# Side-chain swaps in a minibinder against a DUF1828 domain-containing protein

The target was a DUF1828 domain-containing protein.

Target sequence: MQLGLLKSSADRDGSYYAEFSAGDGVRVLSEAACVYMDGDAFEALCFVAGNFRVSSTTTIEGFAIDRLVEELNDAAQRISHSDSAKQIWPLSASYGYTQFNSIKDWEAGRRDFSVMLRELGQWLQTVRARDEPVTIRGV

Starting binder: MNLKGLSEKEQEKEFLKAFKKVKKEVEKLIKKDKPEEAYKLFAKFFAENKDLFLQFDQKPAGRELHEKIIAAEEEKKRREKQ

Predicted starting complex, target first:
């Protein structure tokens, strides 16, 4: 499981990635309008923030984007202050969380996951500032 | 949980019924000061029905129940540190 927000499709290793794109999903304007997330990390995000279906395409705009940003920042804060992955997710919620079951592994994991969520929030705010919708293509 | 042969509406009804039953058992275990058992019960139910939580918009309710279990575990740990 890769914890980080990818800004180029060339940085992906394989095809199991969720995509966040500026626009309504009918027309892809440019690769610079997209960010990518590891599919297992996106599944984890779907538990802690938003109301996305892991395997669906969802388009949000306006105040729905503002609400998602708020939820991502709240989740990032909850994750950064937790002592274990168990405090955030049920142990069997995702295959990727079983590798963070020690306090040492969790310290790196909570930092990287929290940074990823905050970076996604920042990217969403840049799209929101342009008054554009965001299309989220799950896995 | 096996929902084979049910319409989507029937699947939702059966899932929500099962989830309500699990919530009751979790709360009962917390009340008996057994949050560790409540955690195992909820974690198993969530893992077996993860797609249904997403499909029927029960993710917020699942987070709420999970947080209740963790709060009970932390409270118990604080009492036992004495």
């Amino acid at each position: 499981m890769q914890l980080g927000l990818l800004k180029s499709s060339a940085d992906r290793d394989g095809s199991y990635y969720a995509e966040f794109s500026a626009g309504d999903g009918v027309r892809v304007l440019s690769e610079a309008a997209c960010v990518y997330m590891d599919g297992d990390a996106f599944e984890a995000l779907c538990f802690v923030a938003g109301n996305f279906r892991v395997s669906s395409t969802t388009t949000i705009e306006g105040f729905a984007i503002d609400r998602l940003v708020e939820e991502l920042n709240d989740a990032a804060q909850r994750i950064s202050h937790s002592d274990s992955a168990k405090q955030i997710w049920p142990l069997s919620a995702s295959y990727g969380y079983t590798q963070f079951n020690s306090i040492k592994d969790w310290e790196a994991g909570r930092r990287d996951f929290s940074v990823m969520l905050r970076e996604l929030g920042q990217w969403l705010q840049t799209v929101r500032a342009r008054d554009e919708p965001v299309t989220i293509r799950g896995v | 949980m096996n929902l084979k042969g049910l319409s989507e509406k029937e699947q939702e009804k059966e899932f929500l019924k099962a989830f309500k039953k699990v919530k009751k058992e979790v709360e009962k275990l917390i009340k008996k000061d057994k949050p560790e058992e409540a955690y195992k019960l909820f974690a198993k139910f969530f893992a077996e029905n993860k797609d249904l939580f997403l499909q029927f918009d029960q993710k917020p309710a699942g987070r709420e129940l999970h947080e209740k279990i963790i709060a009970a575990e932390e409270e118990k740990k604080r009492r036992e540190k004495q």

All structures and binding effects were computed rather than measured, and may be mistaken.

## Round 1: R63Y/H66T

Both swaps lay in binder helix 3. Arg63 had touched target Phe47 and hydrogen-bonded to its backbone, while His66 had bonded to the target's Lys86 backbone and rested against Gln87 through Pro90. The variant ranked worse than the starting design. It could not be placed reliably, perhaps because those bonds were lost.

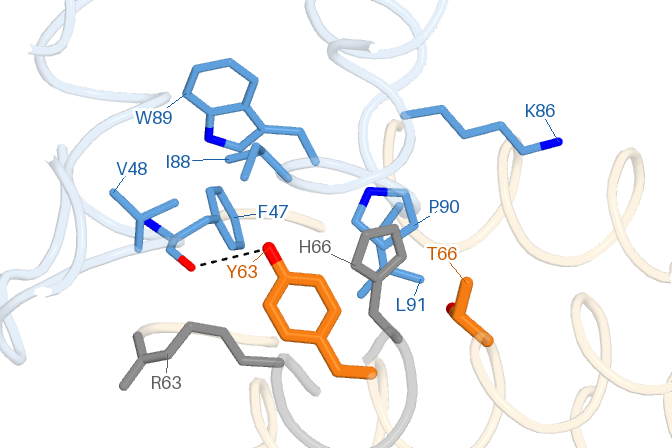
R63Y/H66T (old side chains gray, new orange) near target Phe47, Lys86 and Pro90 (blue). Each close-up shows one of several predicted models, with close polar atoms joined by dashes; the description keeps to bonds found in a majority of the models.

## Round 2: F46V/I70T

Binder Phe46, in helix 2, had covered target Phe47 and Pro90, and Ile70, in helix 3, had met target Lys86 and Gln87. Swapping both was predicted to diminish binding. The pose was uncertain, but smaller side chains may have buried less nonpolar surface.

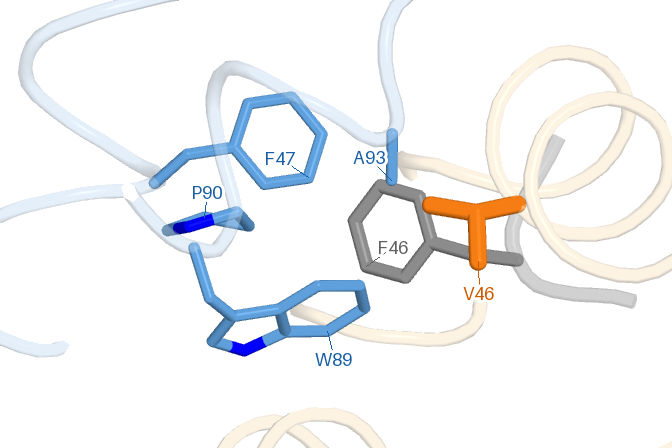
F46V beside target Phe47, Trp89 and Pro90.

## Round 3: Q55W/H66W

Tryptophan replaced binder Gln55, whose backbone had bonded to target Arg53 from helix 2, and His66, which had adjoined target Lys86 through Pro90. The design ranked worse. No dependable pose emerged, and crowding by either large ring was one possible cause.

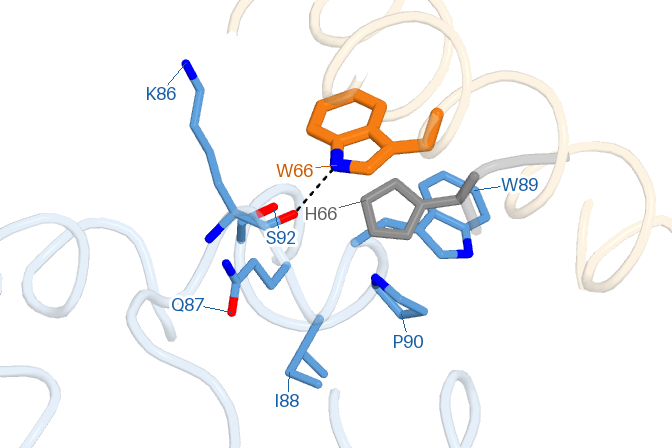
H66W with target Lys86 through Pro90.

## Round 4: Y39F/I70L

Binder Tyr39, in helix 2, had touched target Lys86, Pro90 and Leu91 and bonded to the Leu91 backbone. Its swap, paired with leucine at binder position 70 beside target Lys86 and Gln87, was predicted to be damaging. The new contacts were unresolved, although phenylalanine lacks the hydroxyl that probably made that bond.

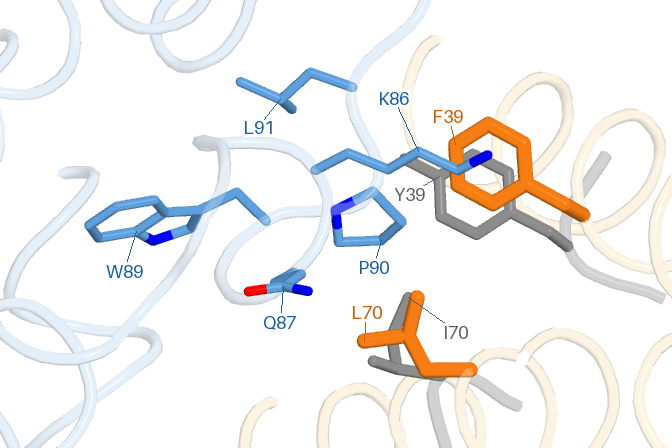
Y39F/I70L near target Lys86, Gln87 and Leu91.

## Round 5: R63F/I70L

The binder gave up Arg63, which had bonded to target Phe47, and Ile70, which had leaned on target Lys86 and Gln87. It was predicted to bind worse and had no clear placement. As in round 1, an aromatic ring may have been a poor substitute for arginine's hydrogen bonding.

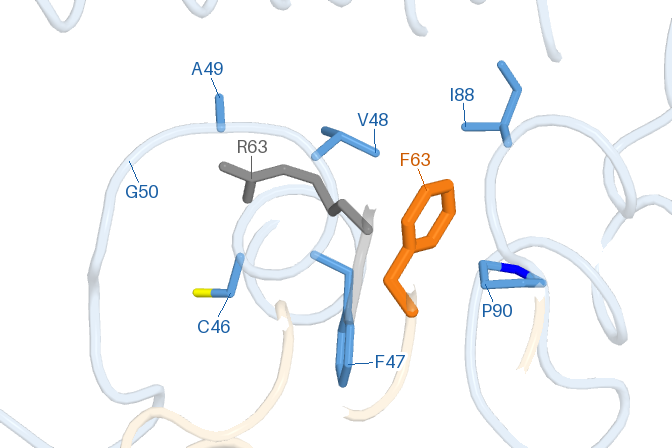
R63F near target Cys46 through Gly50.

## Round 6: A43L/I70V

These swaps enlarged binder Ala43 in helix 2, whose backbone had bonded to target Ser92, and shortened Ile70 next to target Lys86 and Gln87. The pair ranked worse. Without a trustworthy pose, neither crowding by leucine nor looser packing by valine could be established.

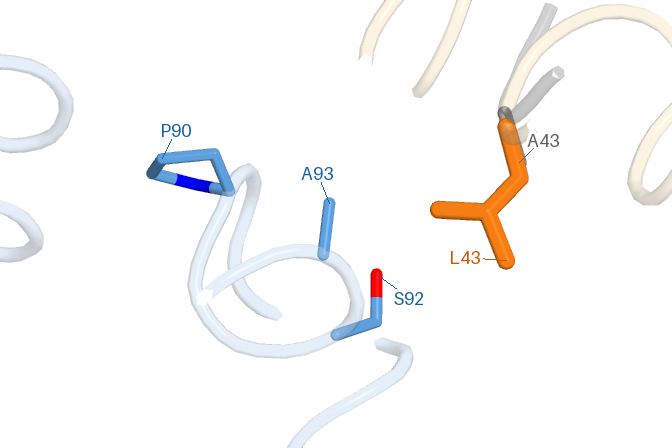
A43L beside target Pro90, Ser92 and Ala93.

## Round 7: Y39F/Q55K

Binder Tyr39 had bonded to the target's Leu91 backbone, and the backbone of Gln55 to target Arg53. Replacing both was predicted to diminish binding, so the starting design remained the best design so far. The complex was poorly defined, possibly through loss of the hydroxyl or repulsion between lysine and Arg53.

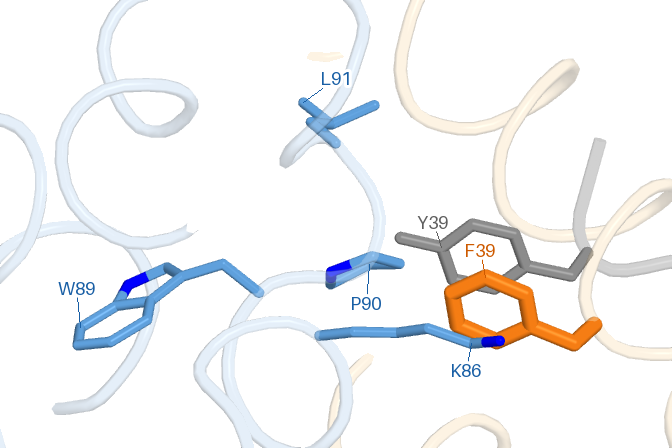
Y39F with target Lys86, Pro90 and Leu91.

## Round 8: E37K/P60K

Lysines replaced binder Glu37 in helix 2 and Pro60 in helix 3, neither of which had consistently touched the target. The variant ranked far better, and both swaps were kept. Neither lysine made a lasting contact, but the pose shifted. Binder Tyr39 traded its bond to target Leu91 for one to Ser92 and met Ser94 and Tyr95, while binder Arg63 and His66 lost their packing against target Phe47 and Gln87, respectively. These contacts did not readily explain the gain; added positive charge or a helix steadied by removing proline might have contributed.

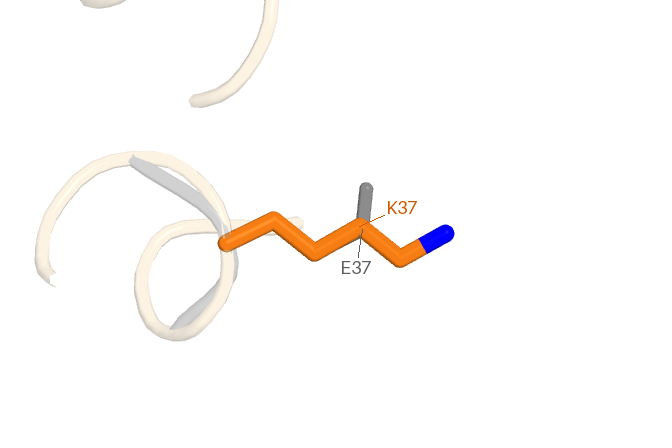
E37K, with the old binder laid onto the new pose and no target residue near enough to draw.

## Round 9: A43L/K50G

In helix 2 of the best design so far, Ala43 had touched target Ser94 and Tyr95, and Lys50 had paired with target Glu43 and bonded to the Tyr95 backbone. The swaps were predicted to diminish binding greatly. Leu43 met target Pro90 and Ser92, while Gly50 only grazed target Tyr95. Binder Phe42 and His66 gained contact with target Pro90, but binder Tyr39 lost its new partners. The missing salt bridge, a more flexible helix or leucine's bulk could each have been responsible.

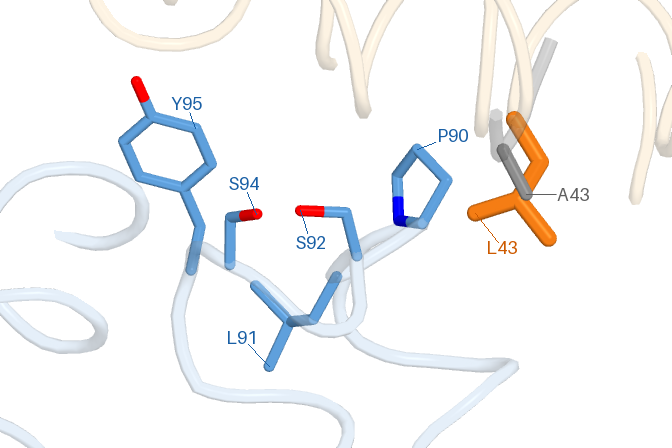
A43L among target Pro90, Ser92, Ser94 and Tyr95.

## Round 10: Y39H/E73I

Binder Tyr39 had contacted target Lys86, Ser92, Ser94 and Tyr95, and Glu73, in helix 3, had formed a salt bridge with that lysine. The variant ranked far worse and lacked a credible pose. Isoleucine cannot pair with a charge, and histidine may have fallen short of tyrosine's reach.

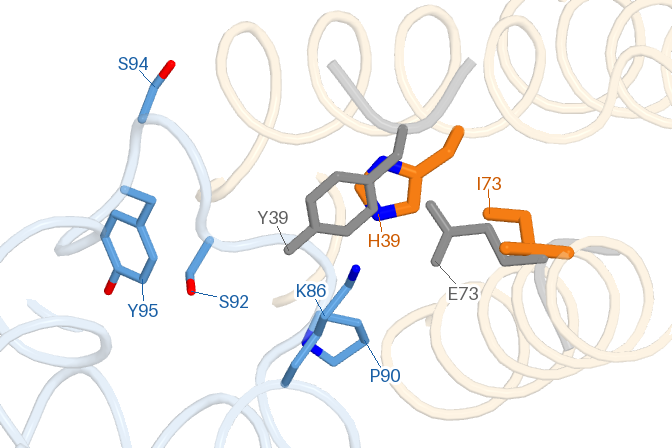
Y39H/E73I near target Lys86, Ser92 and Tyr95.

## Round 11: K59M/E73Q

Two charges were removed from binder helix 3. Lys59 had bonded to the target backbone at Cys46 and Gly50 and touched Phe47 and Trp89; Glu73 had paired with target Lys86. The design was predicted to bind far worse. Its placement was unclear, but similar size apparently could not compensate for losing one or both charged groups.

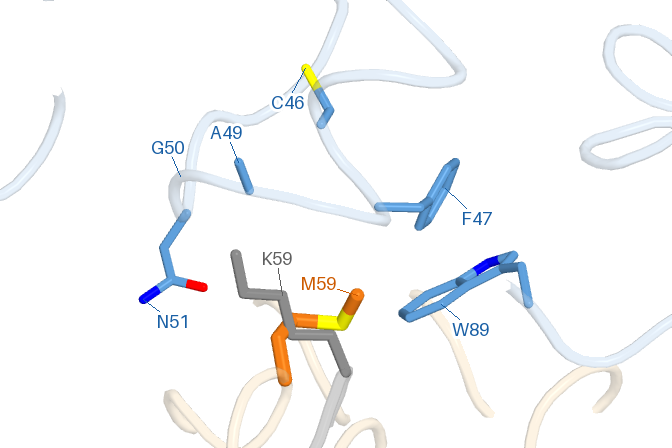
K59M near target Cys46, Phe47, Gly50 and Trp89.

## Round 12: F46E/I70V

Binder Phe46 had nestled among target Phe47, Trp89, Pro90 and Tyr95, and Ile70 had touched target Lys86. Swapping them was predicted to be highly damaging. No reliable complex resulted, plausibly because burying a carboxylate among nonpolar rings is costly, though valine may have contributed.

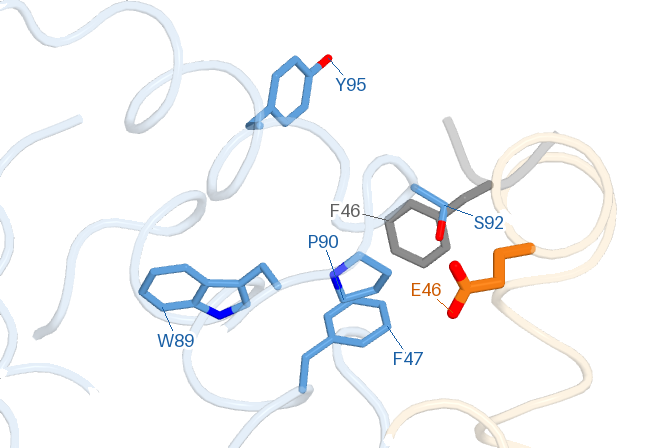
F46E among target Phe47, Trp89, Pro90 and Tyr95.

## Round 13: Q55E/Q58E

Glutamates replaced binder Gln55, which had rested on target Arg53, and Gln58 in helix 3, which had no regular partner. The pair was predicted to boost binding and was carried forward. Glu55 added a salt bridge to target Arg53 and hydrogen bonds to target Ser55, whereas Glu58 stayed free, making Glu55 the likelier contributor. The pose also moved, taking binder Tyr39 from target Ser92, Ser94 and Tyr95 to the backbone of Lys86, Trp89 and Leu91.

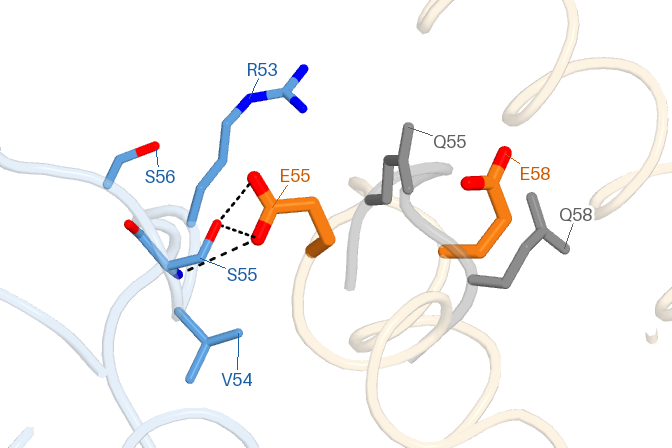
Q55E/Q58E with target Arg53 through Ser56.

## Round 14: E8I/H66R

Binder Glu8, in helix 1, had formed a salt bridge with target Arg53, and His66 had lain along target Lys86 through Pro90. The variant ranked far worse. Its pose was unsettled; the lost charge pair, or a long cation beside target Lys86, may have been the cause.

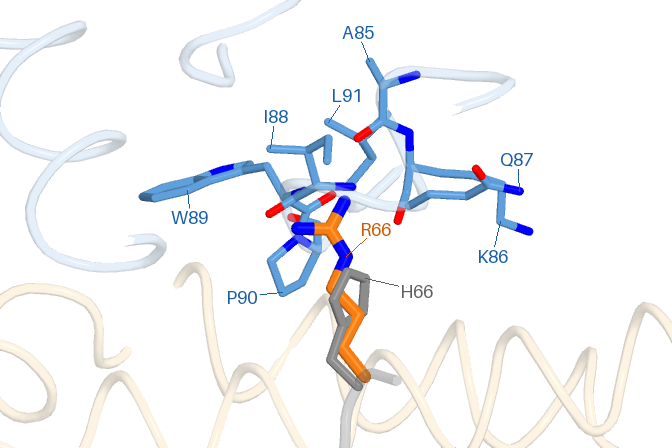
H66R near target Lys86 through Pro90, with the variant laid onto the earlier design's pose.

## Round 15: A47L/H66F

Larger nonpolar residues replaced binder Ala47, which had touched target Tyr95 from helix 2, and His66, which had bonded to the target's Lys86 backbone. Binding was predicted to diminish sharply, and no firm pose was found. Phenylalanine cannot make histidine's hydrogen bond, and leucine may have crowded Tyr95.

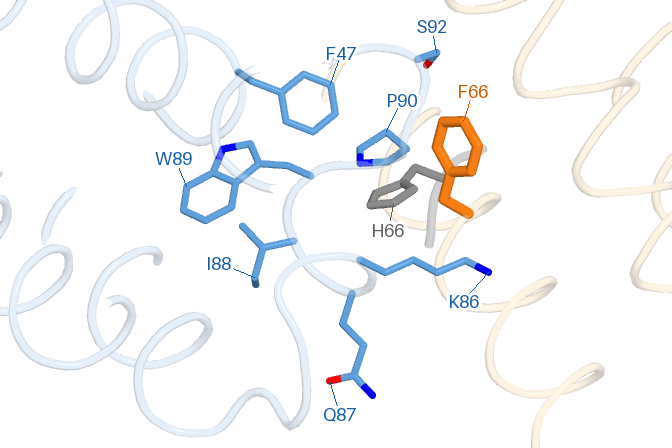
H66F near target Lys86, Trp89 and Pro90.

## Round 16: I30L/K40E

Neither binder Ile30 in helix 1 nor Lys40 in helix 2 had held a stable target contact. Their swaps were predicted to be advantageous and were retained. Leu30 remained unengaged, but Glu40 hydrogen-bonded to target Ser92 and Ser94 and to the backbone of Ala93 and Ser94. A carboxylate suits such hydroxyl and amide donors, which probably explained the gain, although K40E was not tried alone.

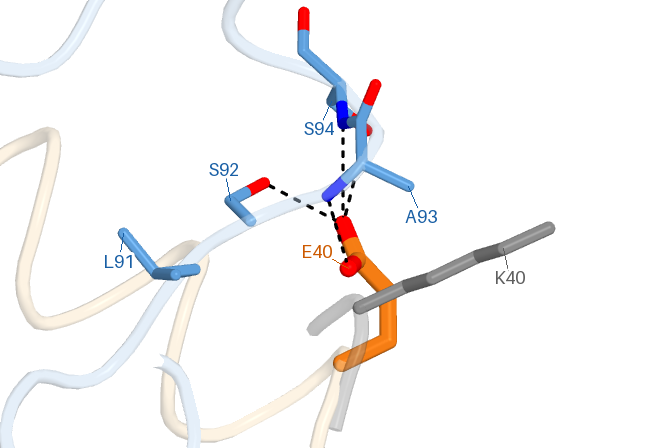
K40E beside target Leu91 through Ser94.

## Round 17: E55A/R63D

Binder Glu55 had engaged target Arg53 and Ser55. Arg63 had bonded to the target's Phe47 backbone and touched Phe47 and Val48, close to the like charge of Arg78. The variant ranked far worse and could not be positioned with confidence. Any attraction between aspartate and Arg78 was presumably outweighed by lost contacts at one or both sites.

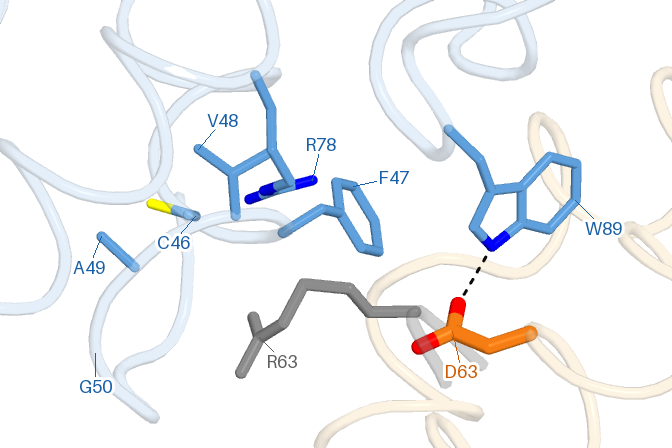
R63D near target Phe47, Val48 and Arg78.

## I30L/E37K/K40E/Q55E/Q58E/P60K and the target's preferences

The best design overall came from round 16 and ranked far better than the start, with a confidently modelled interface.

Final binder: MNLKGLSEKEQEKEFLKAFKKVKKEVEKLLKKDKPEKAYELFAKFFAENKDLFLEFDEKKAGRELHEKIIAAEEEKKRREKQ

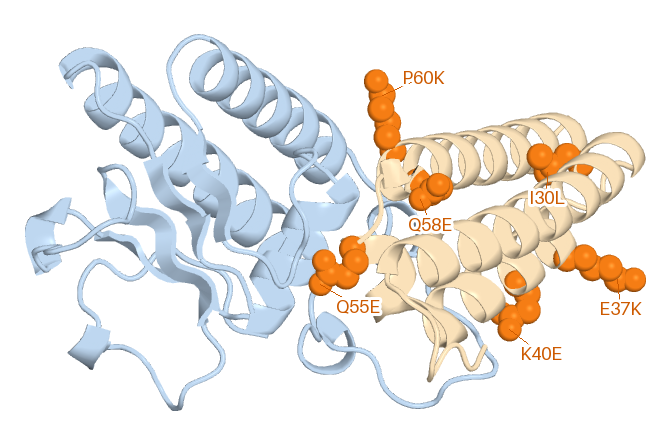
The final complex, with the target pale blue, the binder pale orange and side chains changed from the start as orange spheres.

The predictions favored a nonpolar center ringed by polar contacts. Binder Phe46 covered target Phe47, Trp89 and Pro90, while binder Tyr39, Lys59, Arg63 and His66 supplied hydrogen bonds to the target's backbone. At the rim, glutamate suited binder position 40, facing the target's Ser92 to Ser94 loop, positions 8 and 55, facing target Arg53, and position 73, facing target Lys86. Binder Lys50 complemented target Glu43. Lysines at binder positions 37 and 60 were favored as a pair despite lacking persistent contacts.

The predictions disfavored shrinking or charging binder Phe46, enlarging Ala43 or Ala47, replacing Ile70, and removing side chains that formed salt bridges or bonded to the target's backbone. Because every round combined two swaps, each of these single-position preferences remained an inference.